Interviewer: Which surface of the target does this binder cover?

Designer: It covers mostly beta strands on an FeS cluster biogenesis domain-containing protein from Bacillaceae, where aromatic side chains lie among charged ones. The 83-residue minibinder meets them with its first two helices.

Interviewer: The target sequence is: MKIEIRDAALEELSKIQFSNSEGIRILAEFVGTCSIATDIQLQIEEKQSDDEVITESGVNFFVPEKSLESLPSIIFLDFKPGFGYKISSAEETFGYNFKLKPRNVK

The starting binder is: SLADEMFAIKAVRRLMALMDGVRNEDEVQFVLGYVKWDLEDMSEDQKRALRRALIRFRDEYRRAGEYRRAYYVTLMLKVLAQH

Here is the predicted structure of the unmutated complex.
């Protein structure tokens, strides 16, 4: 899969100081409702040993197989101050006001 | 095209799900801001399909006596007309 990061989202992501093994986990699950078909969460995490890593514009994404099955081959990541992140494809917008969930503290 | 019509129906359903959850005028304005944001990437064909879907939803809501929902769709139509 490919993640197209719009300029505003890349600028916002660049403010995050990722450690060497950190990236953004994309958790997506198809829920099958009339109003919302895919539930998506974004979380800052460390790479796990069996993660498939997708690197776009210097940002690492960890997309579990379940998430890959629920998402199209190309998604867009955008951002607007005050509105949060937006995730979409050519065929639909999956949602707005996504927040990056912070990494778990020890 | 059929793809454009399905795109538009999905868009209106998502936006109305958000409007159903609004609690005050500020939250209404946030949803209208999402409409403006979506329009930045839509083709003219997609915008036309969106307009048709909004009109259809508005008219269905009016017939069902759901005047608050029809009013929110009217606000979205106003945003679309400006873009």
């Amino acid at each position: 899969m490919k993640i197209e990061i719009r300029d505003a989202a890349l600028e916002e992501l660049s403010k995050i100081q990722f450690s060497n093994s950190e990236g953004i986990r994309i958790l997506a699950e198809f829920v099958g409702t009339c109003s919302i078909a895919t539930d998506i969460q974004l979380q800052i995490e460390e790479k796990q040993s069996d993660d498939e890593v997708i690197t776009e514009s210097g940002v690492n994404f960890f997309v579990p197989e379940k998430s890959l099955e629920s998402l199209p081959s190309i998604i867009f990541l955008d951002f607007k101050p005050g509105f949060g992140y937006k995730i979409s494809s050519a065929e639909e917008t999956f949602g707005y006001n996504f927040k990056l969930k912070p990494r778990n503290v020890k | 095209s059929l793809a454009d019509e399905m795109f538009a129906i999905k868009a209106v359903r998502r936006l109305m799900a958000l409007m159903d959850g609004v609690r005050n005028e500020d939250e209404v304005q946030f949803v209208l801001g999402y409409v403006k944001w979506d329009l930045e990437d839509m083709s003219e064909d997609q915008k036309r399909a969106l307009r048709r879907a909004l009109i259809r939803f508005r008219d269905e809501y009016r017939r069902a006596g759901e005047y608050r929902r029809a009013y929110y769709v009217t606000l979205m139509l106003k945003v679309l007309a400006q873009h």

What are the comparisons based on?

Designer: Both the structures and the changes in binding are computed, not measured. Each variant is compared with the parent sequence, meaning the best design so far.

Interviewer: What happens with Lys10Ser/Gly33Ala/Tyr34Trp?

Designer: It is expected to reduce affinity. On helix 1, binder Lys10 and Arg14 both lose their salt bridges to target Glu92. On helix 2, Ala33 settles against target Phe83, and Trp34 keeps the tyrosine's partners, target Phe83 and Tyr96. Lost charge pairing may be the cost, but the three effects can't be separated.

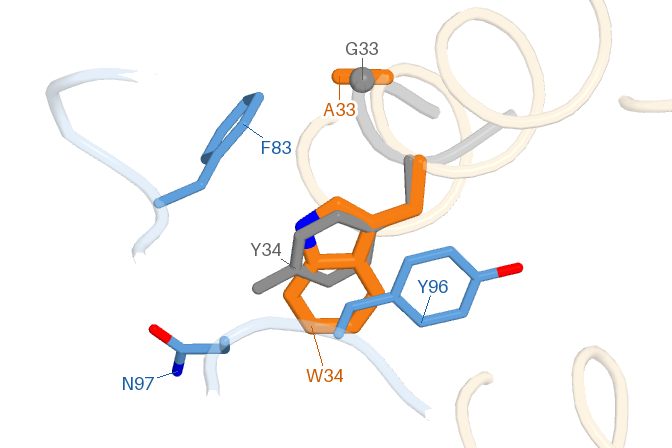
Tyr34Trp and Gly33Ala are shown with old side chains in gray, new ones in orange, and target Phe83, Tyr96 and Asn97 in blue. Each close-up shows one of several predicted models, with close polar atoms joined by dashes; the text goes by what most predictions agree on, which may be fewer bonds.

Interviewer: And Trp37Lys/Asp38Val, on helix 2?

Designer: Predicted affinity falls sharply. Binder Trp37 normally lies across target Asp78, Phe79, Lys80, Phe83 and Lys86, hydrogen bonding to Asp78. Binder Asp38 forms a salt bridge with target Lys86 and a hydrogen bond with target Tyr96. The variant can't be placed reliably, perhaps because it lacks both the broad ring and the negative charge.

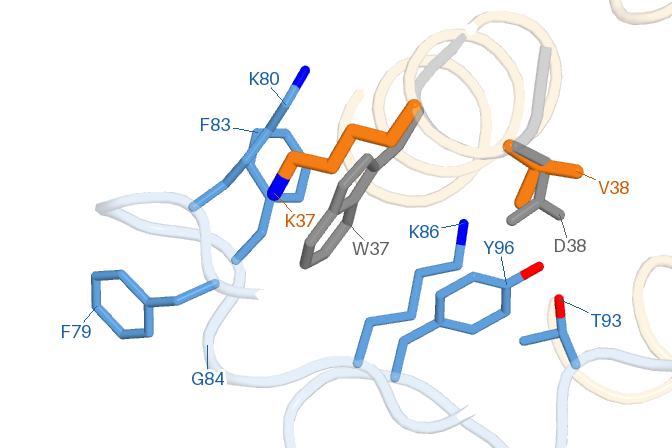
Trp37Lys/Asp38Val is laid onto the parent's pose beside target Phe83, Lys86 and Tyr96.

Interviewer: How does Ala17His/Leu18Ile fare?

Designer: This helix 1 pair is expected to enhance affinity, and it becomes the parent sequence. Position 17 makes no lasting target contact before or after, and Ile18 rests against target Tyr96 as leucine does. The contacts don't explain the gain.

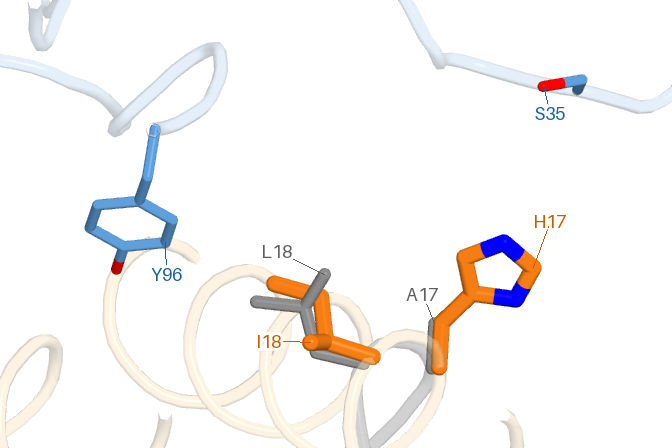
Leu18Ile and Ala17His appear with target Ser35 and Tyr96.

Interviewer: What about Arg14Pro/Tyr34Phe/Glu40Ile?

Designer: A large loss of affinity is expected, with no dependable bound structure. In the parent, binder Arg14 pairs with target Glu92 and hydrogen bonds to the backbone of target Thr93, while binder Glu40 pairs with target Lys80. Both charges go, along with the hydroxyl at position 34. Proline may also disrupt helix 1.

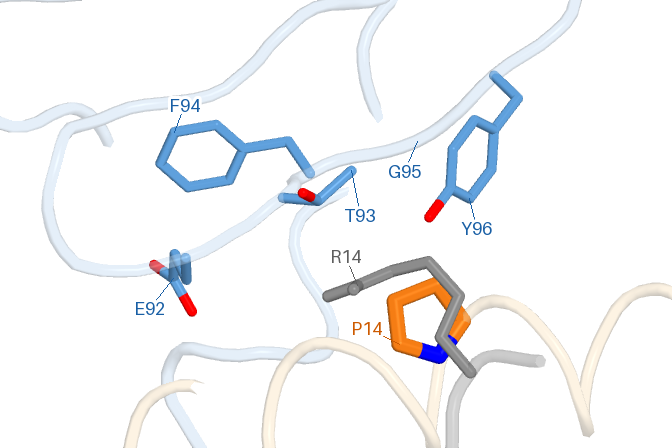
Arg14Pro is shown beside the target stretch from Glu92 to Tyr96.

Interviewer: What does Arg14Glu/Leu15Phe do?

Designer: It is expected to reduce affinity greatly. The binder shifts, Glu14 only grazes target Gly95 and Tyr96, and Phe15 loses leucine's contact with that tyrosine. Binder Tyr34 gains a hydrogen bond to the backbone of target Tyr85, but binder Trp37 loses its bond to target Asp78. Reversed charge and added bulk could both unsettle the fit.

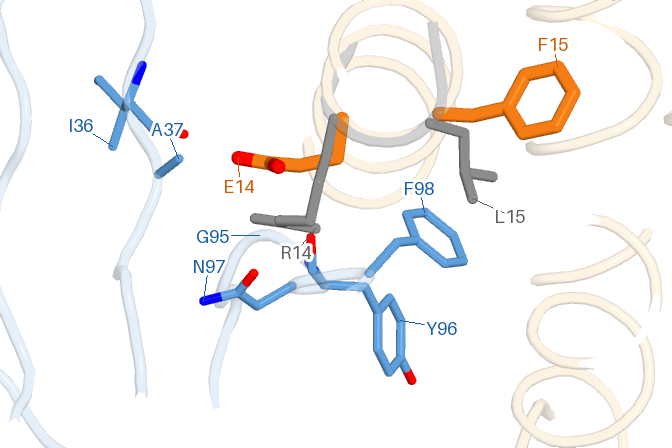
Arg14Glu/Leu15Phe is shown near target Gly95 and Tyr96, with the old binder laid onto the new pose.

Interviewer: And Arg14Glu alone?

Designer: Predicted affinity drops, though less severely. Glutamate loses arginine's salt bridge and backbone hydrogen bond, and binder Lys10 also loses its salt bridge to target Glu92. An acid probably suits this acidic neighbor poorly. The comparison suggests that Leu15Phe adds to the harm in the double variant.

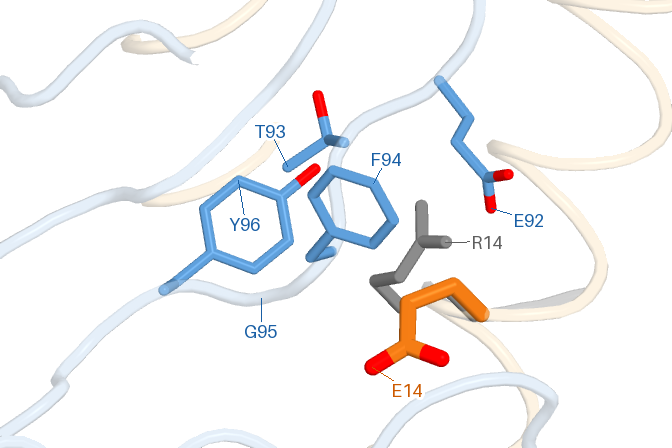
Arg14Glu appears with target Glu92, Thr93, Phe94, Gly95 and Tyr96.

Interviewer: What is the prediction for Asp38Thr?

Designer: Much weaker binding is expected, and no trustworthy placement emerges. Threonine is neutral, so it can't replace the salt bridge to target Lys86, and it may miss the hydrogen bond to target Tyr96. That points to binder Asp38 as an anchor.

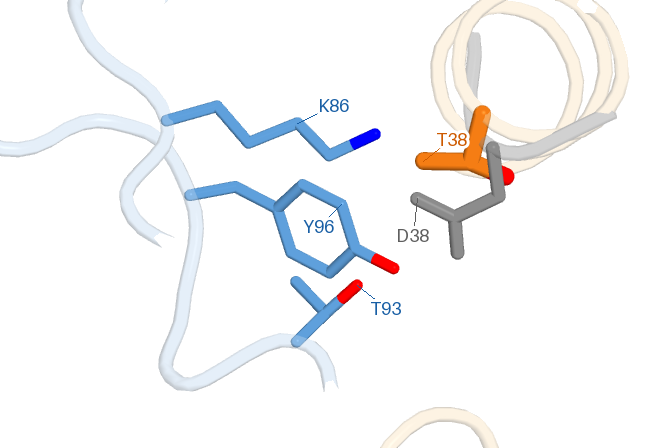
Asp38Thr is laid onto the parent's pose near target Lys86, Thr93 and Tyr96.

Interviewer: How about Phe30Met, on helix 2?

Designer: It is expected to enhance affinity and is carried forward. Both side chains lie against target Phe83, so the partner is unchanged. Flexible methionine may fit that ring more comfortably than a rigid phenylalanine does.

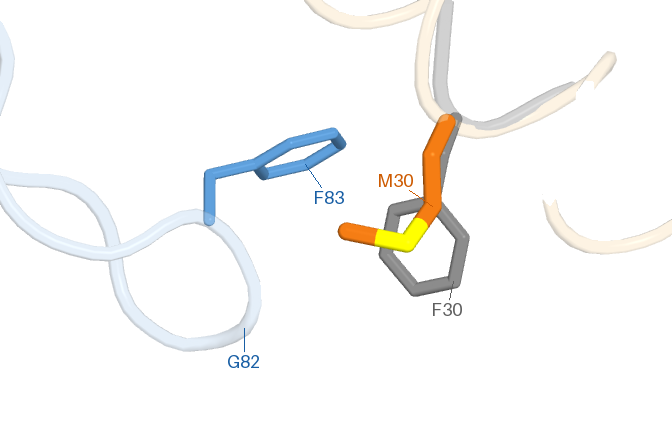
Phe30Met is shown with target Gly82 and Phe83.

Interviewer: What comes of Arg14Tyr?

Designer: The substitution is expected to reduce affinity. In this parent, Arg14 hydrogen bonds to the backbone of target Thr93 and Phe94. Tyrosine keeps only the Phe94 bond, although it also touches target Ile36, Gly95 and Tyr96. Binder Lys10 loses its salt bridge to target Glu92, so broader contact apparently fails to repay the polar losses.

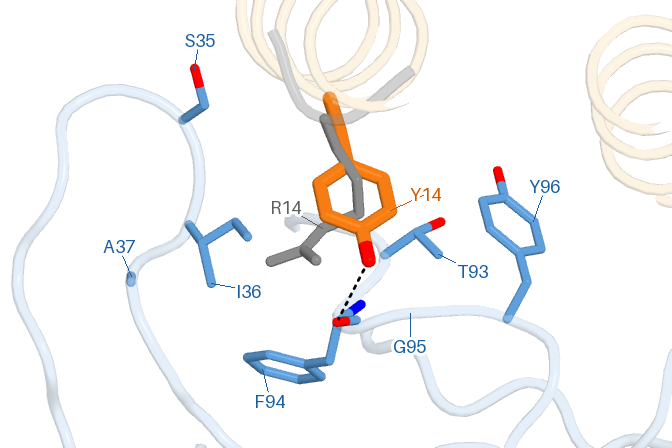
Arg14Tyr appears among target Ile36, Thr93, Phe94, Gly95 and Tyr96.

Interviewer: And His17Ala/Tyr34Leu?

Designer: Modelled affinity falls steeply. Binder His17 touches target Ile36 in the current parent, and alanine gives that up. Leu34 still meets target Phe83 and Tyr96, but without an aromatic ring. Either substitution could be responsible.

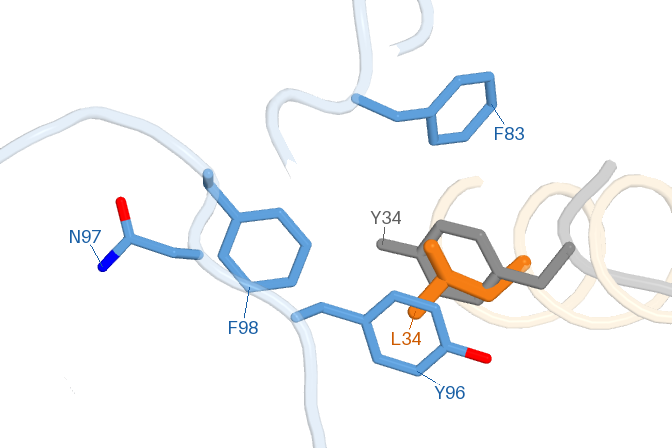
Tyr34Leu is shown with target Phe83, Tyr96, Asn97 and Phe98.

Interviewer: What does Phe7Met change?

Designer: Affinity is expected to stay about the same, so the parent keeps Phe7. Either side chain leans on target Glu91 from helix 1, which suggests that this contact doesn't need a ring.

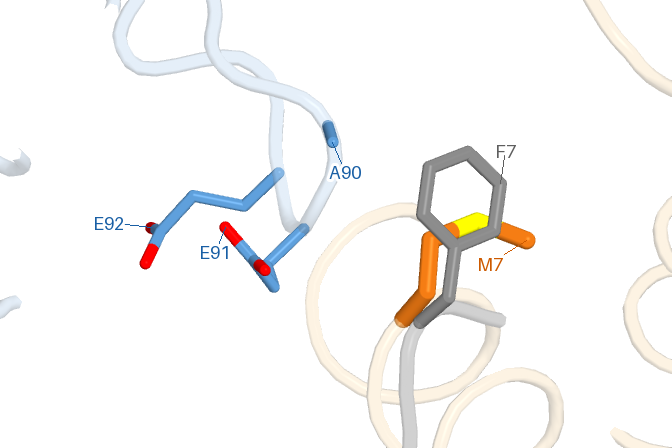
Phe7Met appears beside target Ala90, Glu91 and Glu92.

Interviewer: What about Tyr34Leu by itself?

Designer: It is expected to reduce affinity sharply, even with binder His17 intact. Leucine still touches target Phe83 and Tyr96, and binder Trp37 gains contact with target Tyr85, so the list of partners doesn't explain the loss. Tyrosine's flat ring probably fits the two target aromatics better than a smaller, branched side chain.

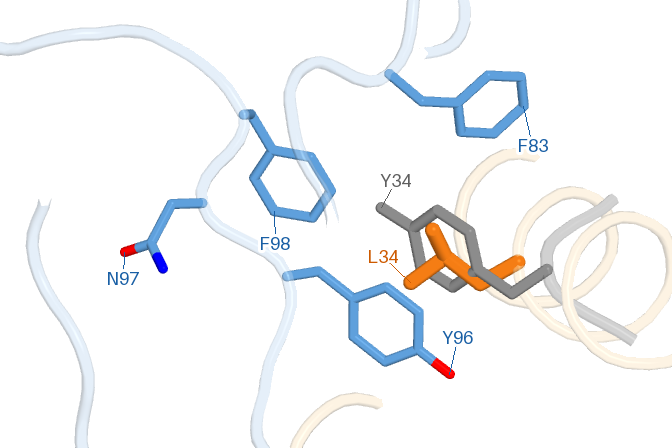
The single substitution Tyr34Leu is shown near target Phe83 and Tyr96.

Interviewer: How does Phe7Ile/Arg14Ser compare?

Designer: Lower affinity is expected. Ile7 preserves the contact with target Glu91, but Ser14 only brushes target Thr93 and loses arginine's backbone hydrogen bonds. Position 14 is the likelier cause, though it isn't isolated here.

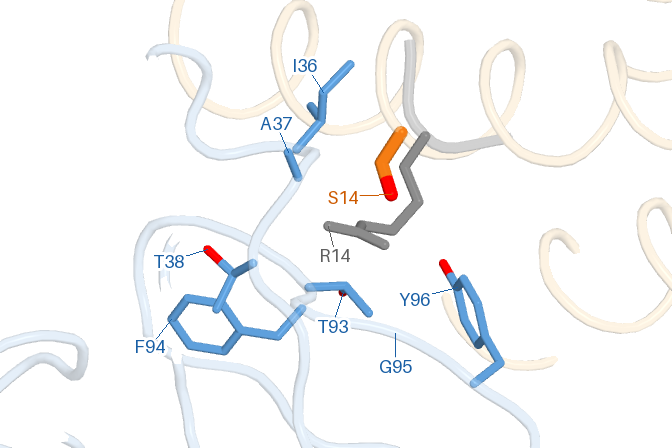
Arg14Ser appears with target Thr93, Phe94, Gly95 and Tyr96.

Interviewer: And Arg13Met/Arg14His/Asp38Asn?

Designer: That combination is expected to reduce affinity greatly, leaving the bound arrangement uncertain. Binder Arg13 has no stable target contact to lose, whereas Arg14 bonds to the target backbone. Asparagine resembles Asp38 in shape but lacks the charge that pairs with target Lys86, a plausible cause given Asp38Thr.

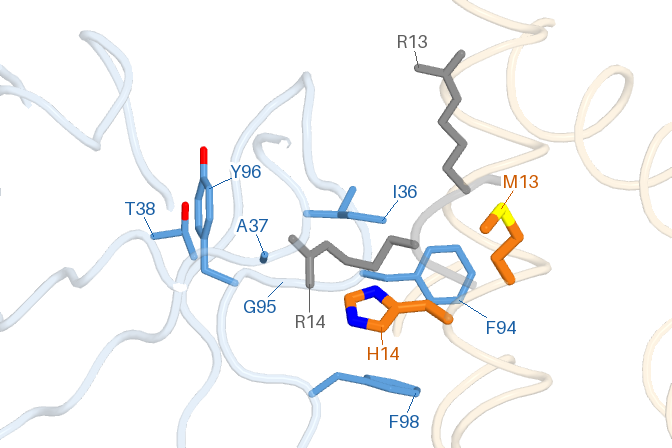
Arg14His and Arg13Met are shown near target Ile36, Phe94 and Tyr96.

Interviewer: What happens with Ala11Leu/Arg13Tyr/Arg14Val?

Designer: Together they are expected to enhance affinity, and all three enter the parent sequence. Two helix 1 positions without regular partners gain them: Leu11 meets target Thr93, and Tyr13 meets Ser35 in a target loop. Val14 trades arginine's backbone bonds for contact with target Tyr96. Binder Phe7 also reaches target Ala90, while binder Asp41 loses its salt bridge to target Arg6. The new packing may outweigh the polar losses, but no single substitution can take the credit.

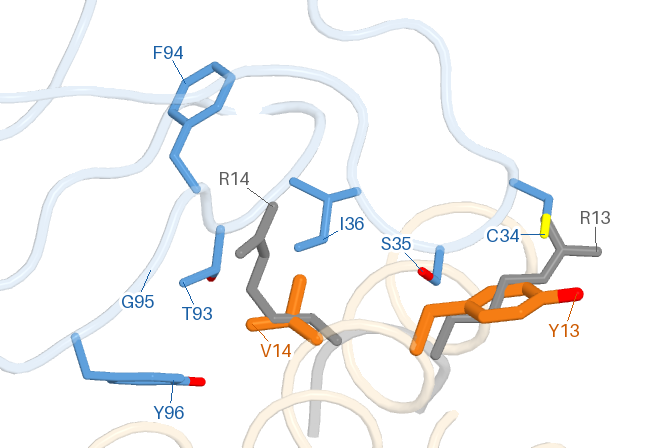
Arg14Val and Arg13Tyr appear with target Ser35, Thr93 and Tyr96.

Interviewer: What about Leu11Met?

Designer: It is expected to reduce affinity. Methionine gives up leucine's contact with target Thr93 and only skims target Tyr96, which also loses contact with binder Trp37. The longer, unbranched chain seems to sit less well here and offers no strong polar bond in exchange.

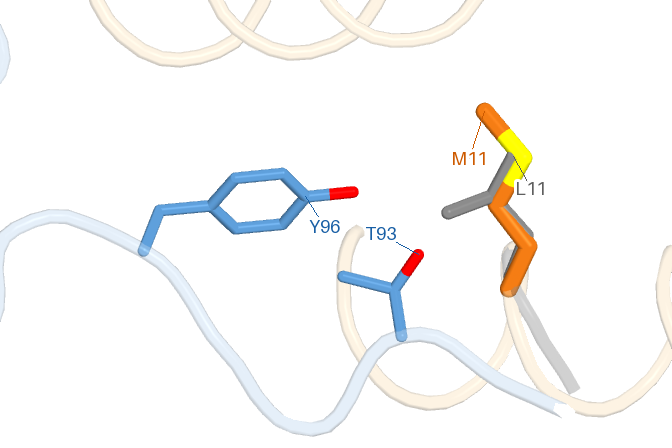
Leu11Met is shown beside target Thr93 and Tyr96.

Interviewer: And Leu11Glu?

Designer: Predicted affinity is essentially unchanged, and Leu11 stays. Glutamate replaces leucine's packing with hydrogen bonds to target Thr93 and Tyr96, while binder His17 gains one to target Ser35. Those bonds may balance the lost nonpolar contact.

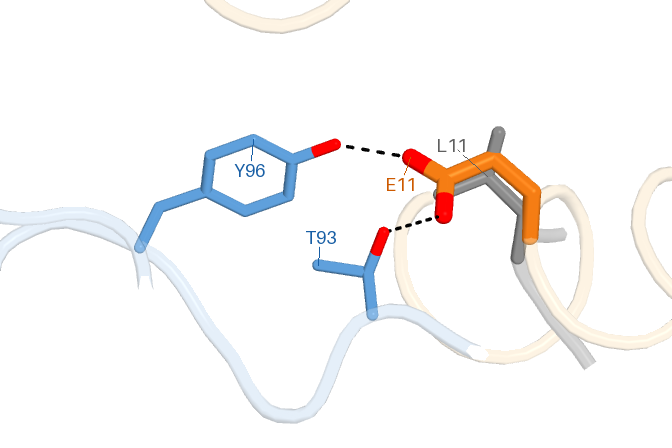
Leu11Glu appears beside target Thr93 and Tyr96.

Interviewer: How does Phe7His/Lys10Arg/Asp38Ile fare?

Designer: A steep fall in affinity is expected, without a credible bound structure. In the parent, Phe7 covers target Ala90 through Glu92, and Lys10 touches that same glutamate. Changing them may matter, but isoleucine at 38 can't pair with target Lys86, and every variant lacking Asp38 fares similarly.

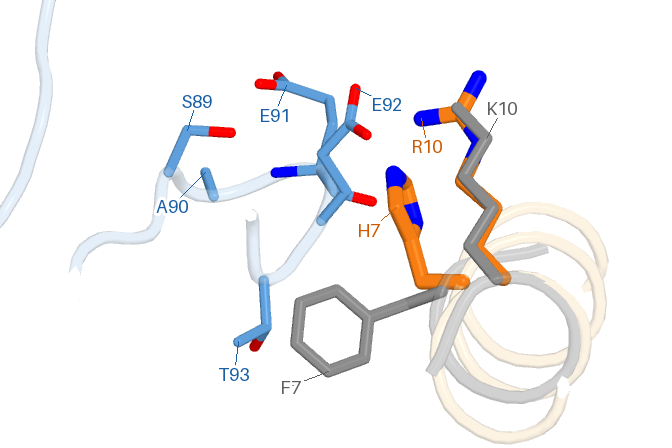
Phe7His and Lys10Arg are laid onto the parent's pose near target Ala90, Glu91 and Glu92.

Interviewer: What does Trp37Asp do?

Designer: It is expected to reduce affinity drastically. Tryptophan's broad footprint and hydrogen bond to target Asp78 shrink to a glancing contact with target Lys80. The binder shifts, bringing its Ile18 and Val31 against target Phe83, and its Glu40 loses the salt bridge to target Lys80. A small acid apparently can't hold the position that the large ring secures.

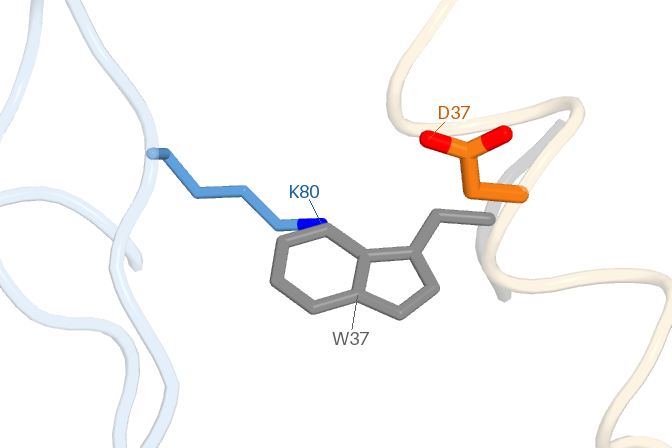
Trp37Asp is shown with target Lys80, with the old binder laid onto the new pose.

Interviewer: Which design ranks highest overall?

Designer: The one carrying Ala11Leu/Arg13Tyr/Arg14Val/Ala17His/Leu18Ile/Phe30Met. Its predicted affinity is far above that of the start, and its interface is modelled with confidence.

Its sequence is: SLADEMFAIKLVYVLMHIMDGVRNEDEVQMVLGYVKWDLEDMSEDQKRALRRALIRFRDEYRRAGEYRRAYYVTLMLKVLAQH

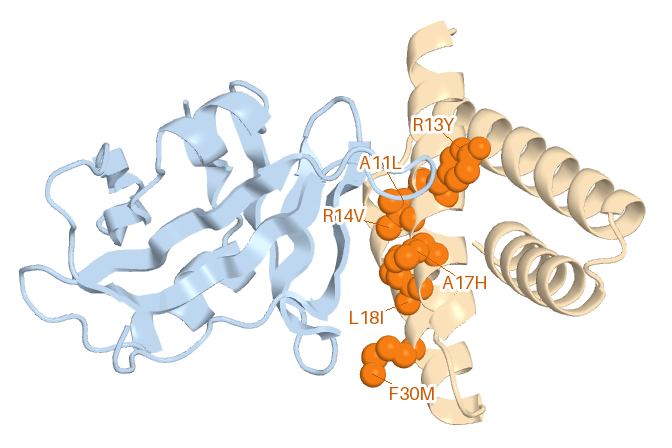
The final complex shows the target in pale blue and the binder in pale orange, with side chains that differ from the start as orange spheres.

Interviewer: So what does this target want from a binder?

Designer: The predictions favor three anchors on helix 2: Tyr34 with its ring against target Phe83 and Tyr96, Trp37 spread across the strands, and Asp38 pairing with target Lys86 and bonding to target Tyr96. Methionine is preferred to phenylalanine at binder position 30.

Helix 1 allows more choice. Position 7 accepts phenylalanine or methionine, and position 11 accepts leucine for packing or glutamate for hydrogen bonding. Leu11, Tyr13 and Val14 are favored as a group, as are His17 and Ile18.

The predictions argue against leucine at binder position 34, a charged replacement at 37, loss of the acid at 38, methionine at 11, and glutamate or tyrosine at 14. They also disfavor the combinations containing proline or serine at 14, or phenylalanine at 15.